# A minibinder against a Saccharopolyspora nucleotidyltransferase domain-containing protein

The starting design is a 67-residue minibinder that lays a helix and a strand against a nucleotidyltransferase domain-containing protein from Saccharopolyspora.

Starting design: MLRLIFRFLFKLLRNKEFKRFRLNIGKGFLVVIIDDDTVTLIDSDTGERTRFTVEEFEEFLKELEEQ

Target: MSLIGSLGAGTADEHSDIDLAWVVPDGTVAQCVERLPGLLGSVAEVASVRSSPEFQRSTVRRLIFARFRGVPLFWRLDLAIWAASRAFDETADVDNPDARGTEWSLPESAAMNAIGACKSVLRGQFENADGLLSRGFQRIGAPDPGGDWHDRFAELVRAVAERDPGLTELSREIVGLAAELR

Modelled complex:
């Protein structure tokens, strides 16, 4: 109890970075990824599950990003899946064209940059927020107005929704996050 | 989010194929080892081990959610 009690009672769930590494038997990585949406869905309503393109076809490692309904937008589950024989070998399949898959949607990725920027601002990490906003504008080829982070943030979210109307609802939720930050 | 992560781990307790996890929280992490009918948590800094039966881990999660 006390070993874990500080995690549950402290600030661990509030604004902390949380990620999970899952070690599976060799030869089962693809199967585990295939079953993952069902496993996550049995726990909570899943908003999205995205696979990092760099390792998307790897037989030894995957990097998965999951978001859930009913959880603040700040929270994203970063899930690394490792084959047991290569667990935590950060060199595995790096820069390997055979492991690389389909790139992410650029407007969706820019929306994720906006959420990350809000999280950074909440933590007082304004330099990191600046970088995330800049990357978002670059990804969708939209002009960055510069200036105060509120103005840049609002414009990025607007530009995302303009480029992908399917993200209009998410964009409204993201705007709501910024309103709570003042 | 911790509640969701622990629920996810609990679902995997019943799947004998899934044996080991590492949960990073801020600067620290816990190693989570799921054996047949036990869950072992290992603090990365101290090496301290806390071992639960499935039933004990279930109660631990319930208490954690109540905090």
């Amino acid at each position: 109890m006390s070993l874990i009690g500080s995690l549950g009672a402290g600030t661990a769930d509030e604004h902390s970075d949380i990620d999970l590494a899952w070690v599976v038997p060799d030869g089962t990585v693809a199967q585990c990824v295939e079953r993952l949406p069902g496993l996550l869905g049995s726990v909570a309503e899943v908003a999205s599950v995205r696979s990092s393109p760099e390792f998307q076809r790897s037989t030894v490692r995957r990097l998965i990003f999951a978001r859930f309904r009913g959880v603040p937008l700040f929270w994203r589950l970063d899930l690394a899946i490792w084959a047991a024989s290569r667990a935590f070998d950060e060199t595995a399949d790096v820069d390997n064209p055979d492991a690389r898959g389909t790139e992410w949607s650029l407007p969706e990725s820019a929306a994720m940059n906006a959420i990350g920027a809000c999280k950074s601002v909440l933590r007082g990490q304004f330099e990191n927020a600046d970088g995330l906003l800049s990357r978002g504008f670059q990804r969708i080829g939209a002009p960055d107005p510069g200036g105060d982070w509120h103005d840049r943030f609002a414009e990025l979210v607007r530009a995302v929704a303009e480029r992908d109307p399917g993200l209009t609802e998410l964009s409204r939720e993201i705007v709501g996050l910024a309103a709570e930050l003042r | 989010m911790l509640r969701l992560i622990f629920r996810f781990l609990f679902k995997l307790l019943r799947n004998k194929e899934f044996k080991r996890f590492r949960l990073n929280i801020g600067k620290g992490f816990l190693v989570v080892i799921i054996d047949d009918d036990t869950v072992t948590l290992i603090d990365s800094d101290t090496g301290e081990r806390t071992r639960f039966t499935v039933e004990e881990f279930e109660e631990f999660l319930k208490e954690l959610e109540e905090q």

The binder's first helix rests Ile5 and Phe8 on a hydrophobic target surface that includes Ile18, Leu20 and Leu40. Its first strand and the following loop pair with the target's backbone from Asp17 to Val23. All structures and outcomes here come from computation, not experiment. Each design modifies the incumbent, the best design so far.

## The first helix and the paired strand

Should I5M/G26A go into affinity maturation? No; it is predicted to undermine binding. Binder Ile5 lies against target Ile18 and Leu77, and binder Gly26 hydrogen-bonds to target Asp17. The variant cannot be placed reliably, so either edit could be responsible.

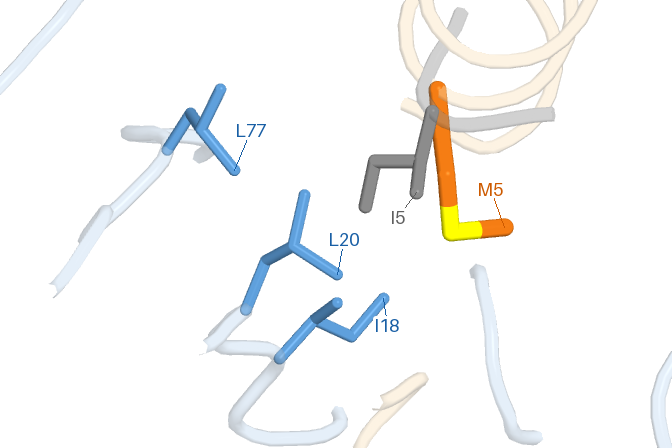
I5M overlaid on the earlier pose, with the old side chain gray, the new one orange and target Ile18, Leu20 and Leu77 blue. The close-ups each come from a single predicted structure, whose polar contacts are dashed; some don't hold up in repeat predictions, and the text doesn't count them.

I need a binder at least as good as the incumbent. Does L4D/F8L/N24R/E63D clear that bar? No, its predicted binding falls short. Its pose is uncertain, but L4D puts charge where leucine meets target Phe68, and F8L shrinks a side chain nestled among target leucines. Both plausibly weaken hydrophobic packing.

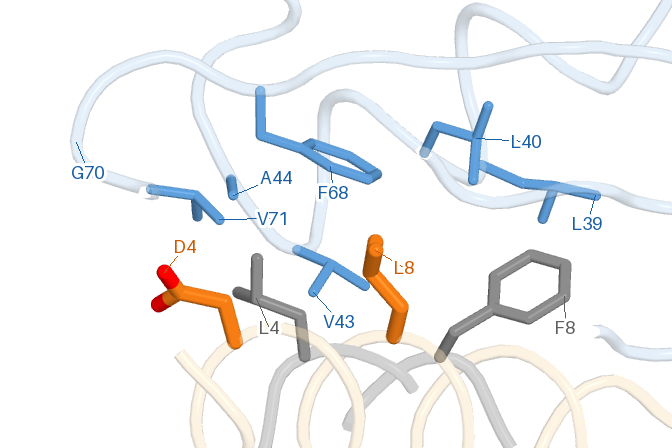
F8L and L4D overlaid on the earlier pose, near target Leu40, Val43 and Phe68.

Briefly: F18Y/K19V and binding? A large predicted improvement, making this design the incumbent. Binder Lys19 only grazes target Val23, whereas valine hydrogen-bonds to its backbone and packs against target Val23, Val24, Pro25 and Ala84. Valine favors strands and may extend the pairing. Binder Tyr18 touches target Trp22 less than phenylalanine does, though the two edits' effects cannot be separated.

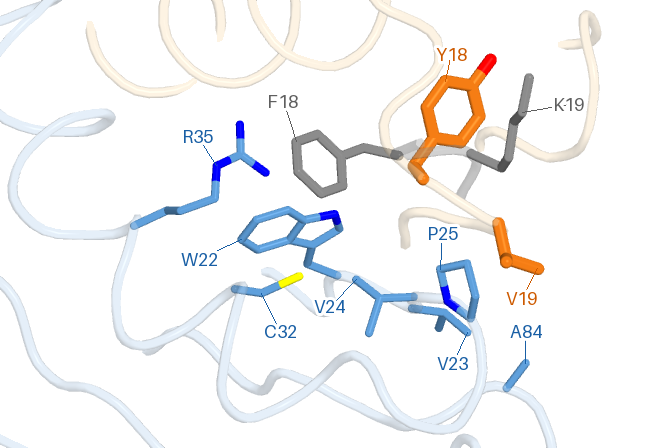
K19V and F18Y beside target Trp22, Val23, Val24 and Pro25.

Does L9H/L12M/E17D/I25F make this a better binder? No, a far worse one is predicted, with no dependable pose. In the incumbent, Leu9 brushes target Leu20 and Leu12 meets target Trp22 and Leu39. Polar histidine may disturb this oily helix face, although any of the edits could contribute.

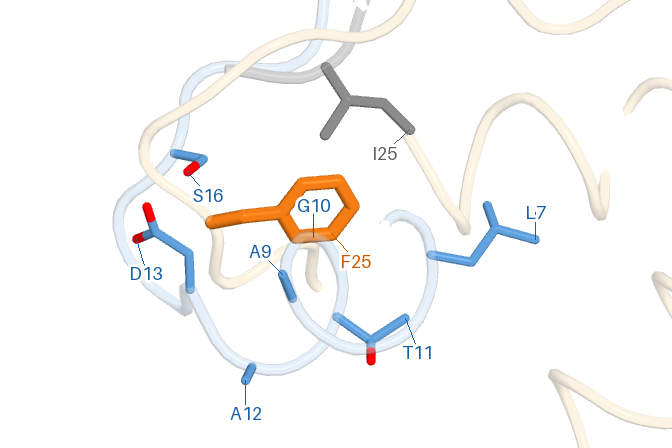
I25F overlaid on the earlier pose, near target Thr11, Ala12 and Ser16.

Should L2H/L4M/F29Y/L64M be carried forward? No; it is expected to undermine binding severely. The edits replace binder Leu2, which covers target Ile18, and binder Leu4, which meets target Ala44 and Phe68. Histidine and flexible methionine may fit less well, but the new contacts are uncertain.

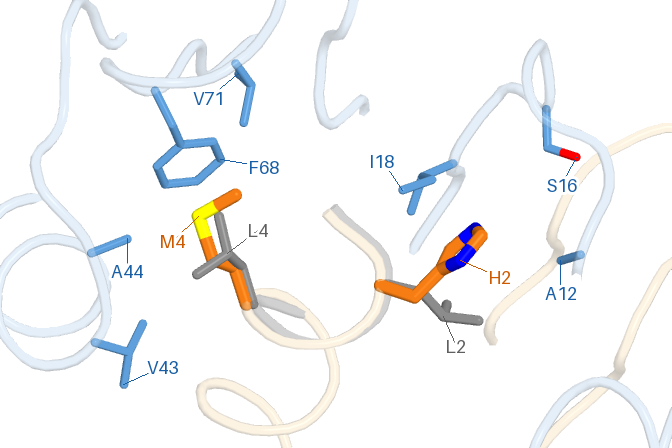
L4M and L2H with target Ile18, Ala44 and Phe68.

Is L13I/N15T/E17D/N24E at least as good as the incumbent? Yes, it surpasses it in predicted binding and takes its place. Binder Thr15 gains a contact with target Leu39, perhaps through its methyl group, and binder Asp17 keeps the salt bridge to target Arg35 while losing a hydrogen bond to target Trp22. Binder Phe8 also gains target Val43, Leu77 and Leu79.

These gains may outweigh lost packing at the binder's N-terminus and the like charges of binder Glu24 and target Asp19. Binder Ile13 makes no lasting target contact.

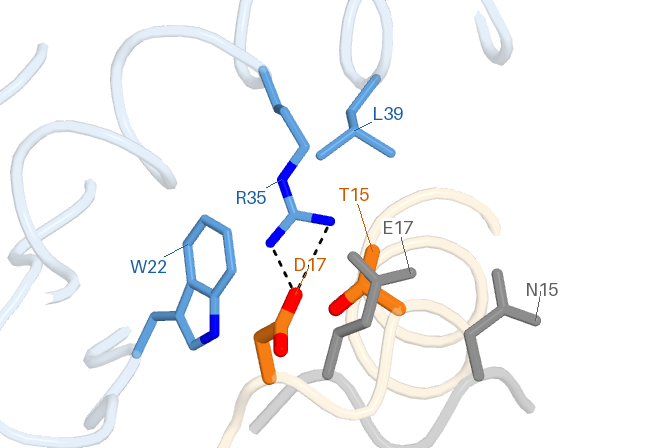
E17D and N15T with target Trp22, Arg35 and Leu39.

## The middle of the strand and its surroundings

In short, what does L9F/R22E do to binding? It impairs predicted binding greatly. Binder Phe9 meets target Leu20 more fully than leucine does, and binder Glu22 retains arginine's backbone bond to target Ala21 and contact with target Phe88. Binder Phe8 loses target Leu79, but the contacts do not explain so large a drop.

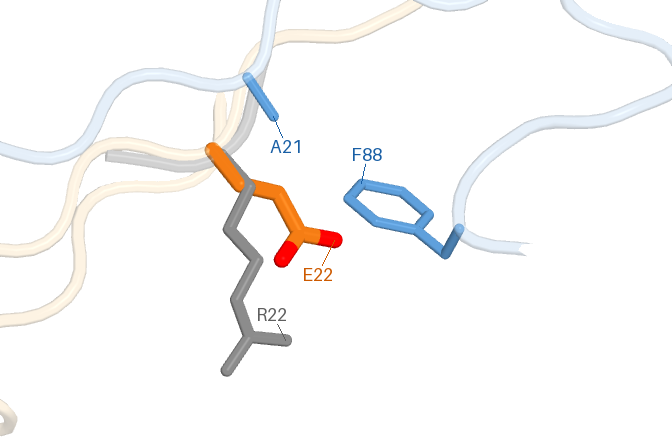
R22E beside target Ala21 and Phe88.

Does I5M/R22E improve the binder? No, it is modelled as a worse one. Binder Met5 keeps target Ile18 and Leu77 and adds Phe68, while binder Glu22 preserves arginine's contacts. Nothing visibly lost accounts for the decline; methionine's flexibility is one possible cost.

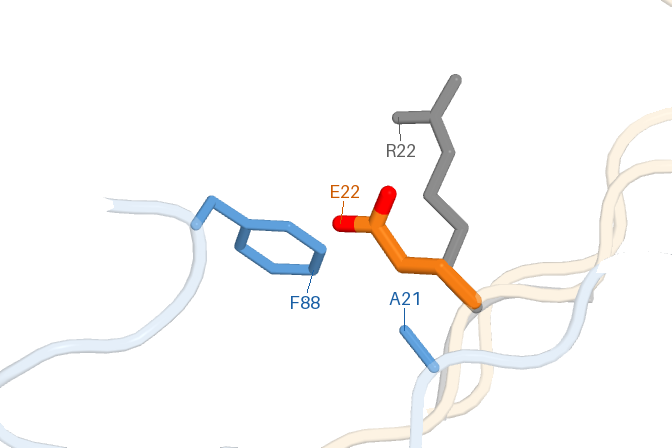
R22E with target Ala21 and Phe88.

Does I5K/R20A/F21L/E24N belong in affinity maturation? No; it seems to weaken computed binding. Binder Lys5 trades hydrophobic packing for a salt bridge to target Asp19, and binder Leu21 keeps target Trp22 but loses Leu20. The pose shifts and binder Gly26 loses its backbone bond, suggesting that the new charge pair cannot repay the disruption.

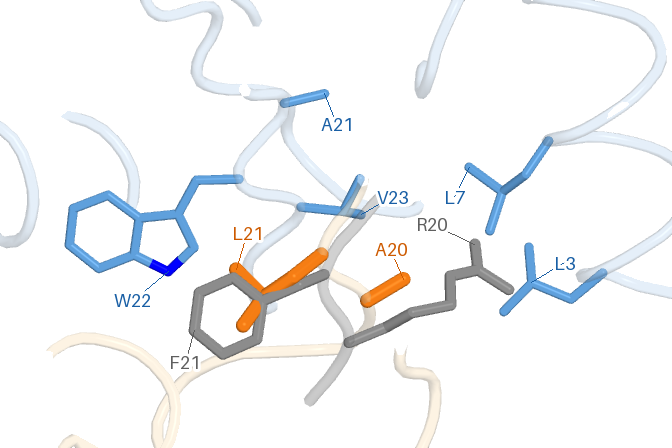
R20A and F21L near target Ala21, Trp22 and Val23, with the old binder overlaid on the new pose.

Can L12R/Y18F/R22F/K27G match the incumbent? No, its predicted binding falls far short. L12R introduces charge where leucine rests on target Trp22, and R22F replaces the arginine lying against target Phe88. With no trustworthy pose, the cause stays open.

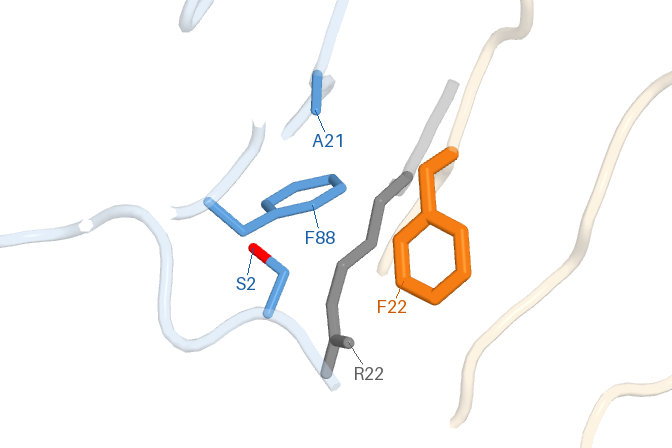
R22F with target Ser2, Ala21 and Phe88.

Briefly: Y18I/R20Y/E24H/L64N and binding? A large predicted loss. Binder Ile18 settles against target Trp22 and binder Tyr20 reaches target Phe88, but binder Asn64 gives up target Leu7. Binder Phe8, Phe21 and Leu23 also lose target Val43, Trp22 and Leu20, respectively. Gains at the rim may come at the expense of central packing.

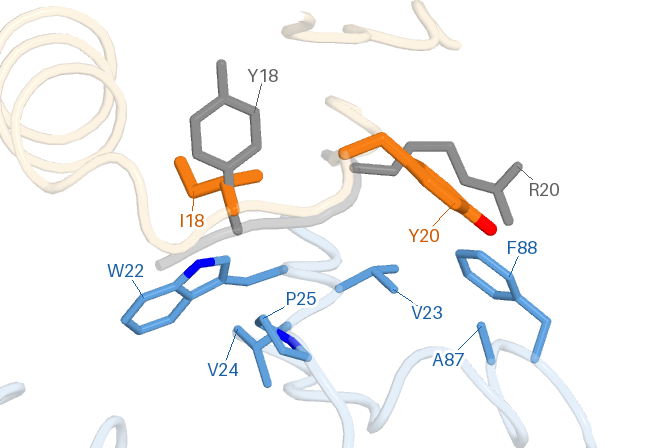
R20Y and Y18I with target Trp22, Val23 and Phe88.

Does R7M/R20V/F21I/I25W make a better binder? No, a worse one is expected. Binder Trp25 reaches beyond target Ile18 to Ala12 and Ser16. However, binder Met7 lacks arginine's hydrogen bond to target Val43, and binder Ile21 only skims target Leu20 and Trp22. No single edit can be blamed.

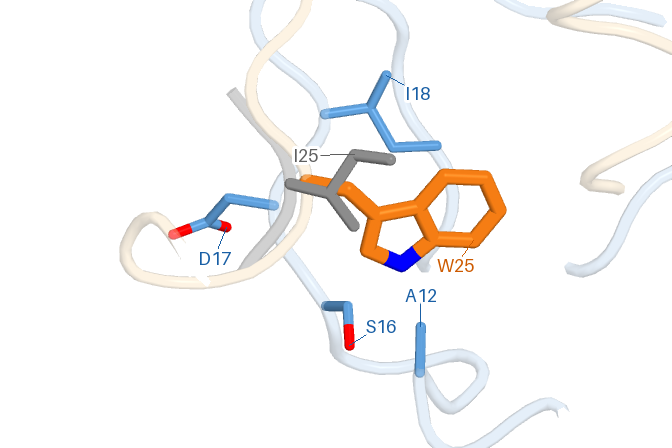
I25W with target Ala12, Ser16 and Ile18.

Should F21I/R22E go into affinity maturation? It is optional; predicted binding is about the same, and the incumbent stays. Binder Ile21 holds target Leu20 but loses Trp22, while binder Leu12 gains target Leu20, perhaps compensating. Binder Glu22 again keeps arginine's contacts. Both edits also occur in poorer designs, so their companions probably matter.

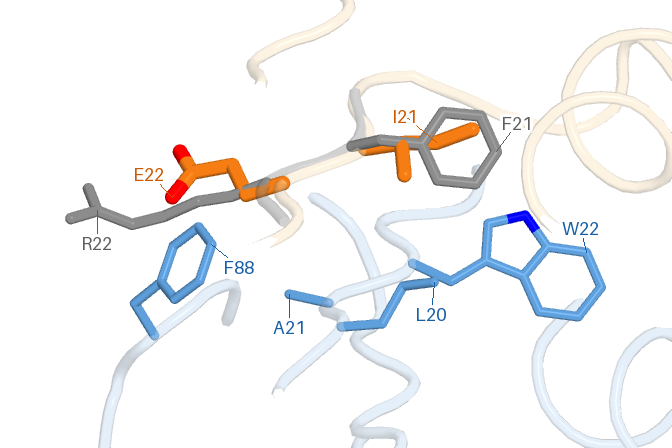
R22E and F21I with target Leu20, Trp22 and Phe88.

## The hydrophobic face of the first helix

I need to match the incumbent. Does M1Y/F8V/D17E/F21V clear that bar? No, its computed binding falls short. Binder Val8 loses target Leu36, Leu39, Leu77 and Leu79, and binder Val21 loses target Leu20. The valines probably leave the surface underfilled, even though binder Tyr1 adds target Ile18 and binder Glu17 adds target Val24, Pro25 and Cys32.

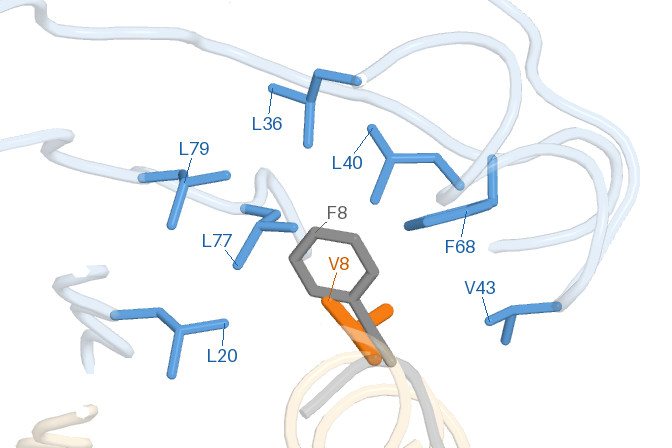
F8V among target Leu20, Leu36, Leu40, Leu77 and Leu79.

In brief, how does I5L/R7N/L41I/L64Q affect binding? Little effect is predicted, so the incumbent stays. Binder Leu5 keeps target Ile18 and exchanges Leu77 for Trp75, while binder Asn7 still touches target Val43 without the hydrogen bond. Binder Ile41 adds target Ile4, and binder Gln64 leaves target Leu7 and Gly8. These changes may be minor or may cancel.

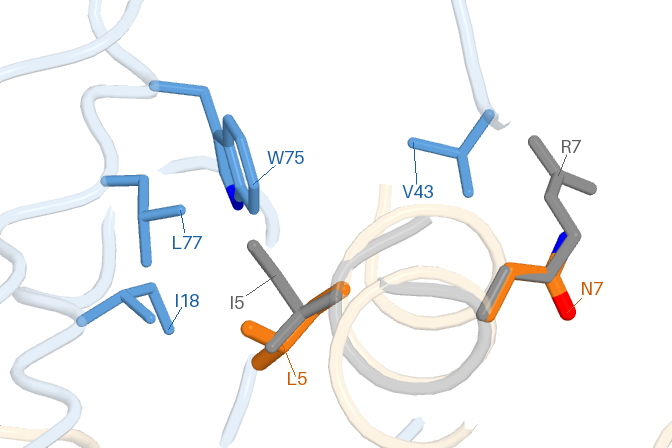
I5L and R7N with target Ile18, Val43, Trp75 and Leu77.

## The whole interface

The best design carries L13I/N15T/E17D/F18Y/K19V/N24E. It is predicted to bind far better than the start, with a confidently modelled interface.

Final design: MLRLIFRFLFKLIRTKDYVRFRLEIGKGFLVVIIDDDTVTLIDSDTGERTRFTVEEFEEFLKELEEQ

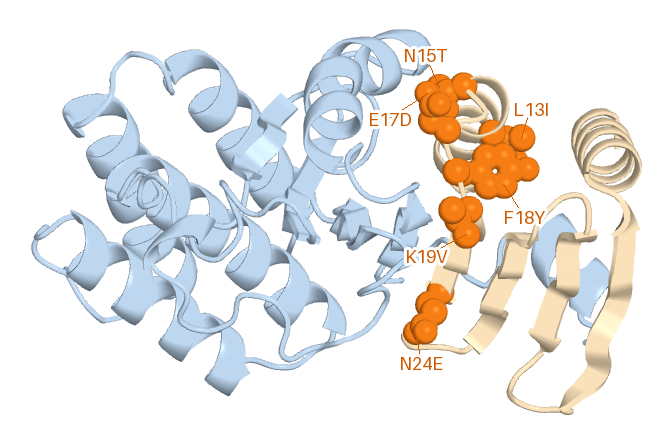
The final complex, with the target pale blue, the binder pale orange and side chains that differ from the start as orange spheres.

The predictions favor a binder strand paired with the target's backbone from Asp17 to Val23, beside a hydrophobic helix face. On the binder, they favor a large aromatic at position 8 to fill the target's leucine cluster, aliphatic residues at 4, 5 and 12, and phenylalanine or, in some contexts, isoleucine at 21. Binder Val19 and Thr15 add packing in the improved designs, each alongside other edits, and an acid at binder position 17 pairs with target Arg35.

Binder positions 7, 22 and 64 can tolerate change in some combinations. The predictions disfavor designs that put charge or histidine on the hydrophobic helix face, shrink binder Phe8, or gain peripheral contacts while giving up central packing or strand pairing.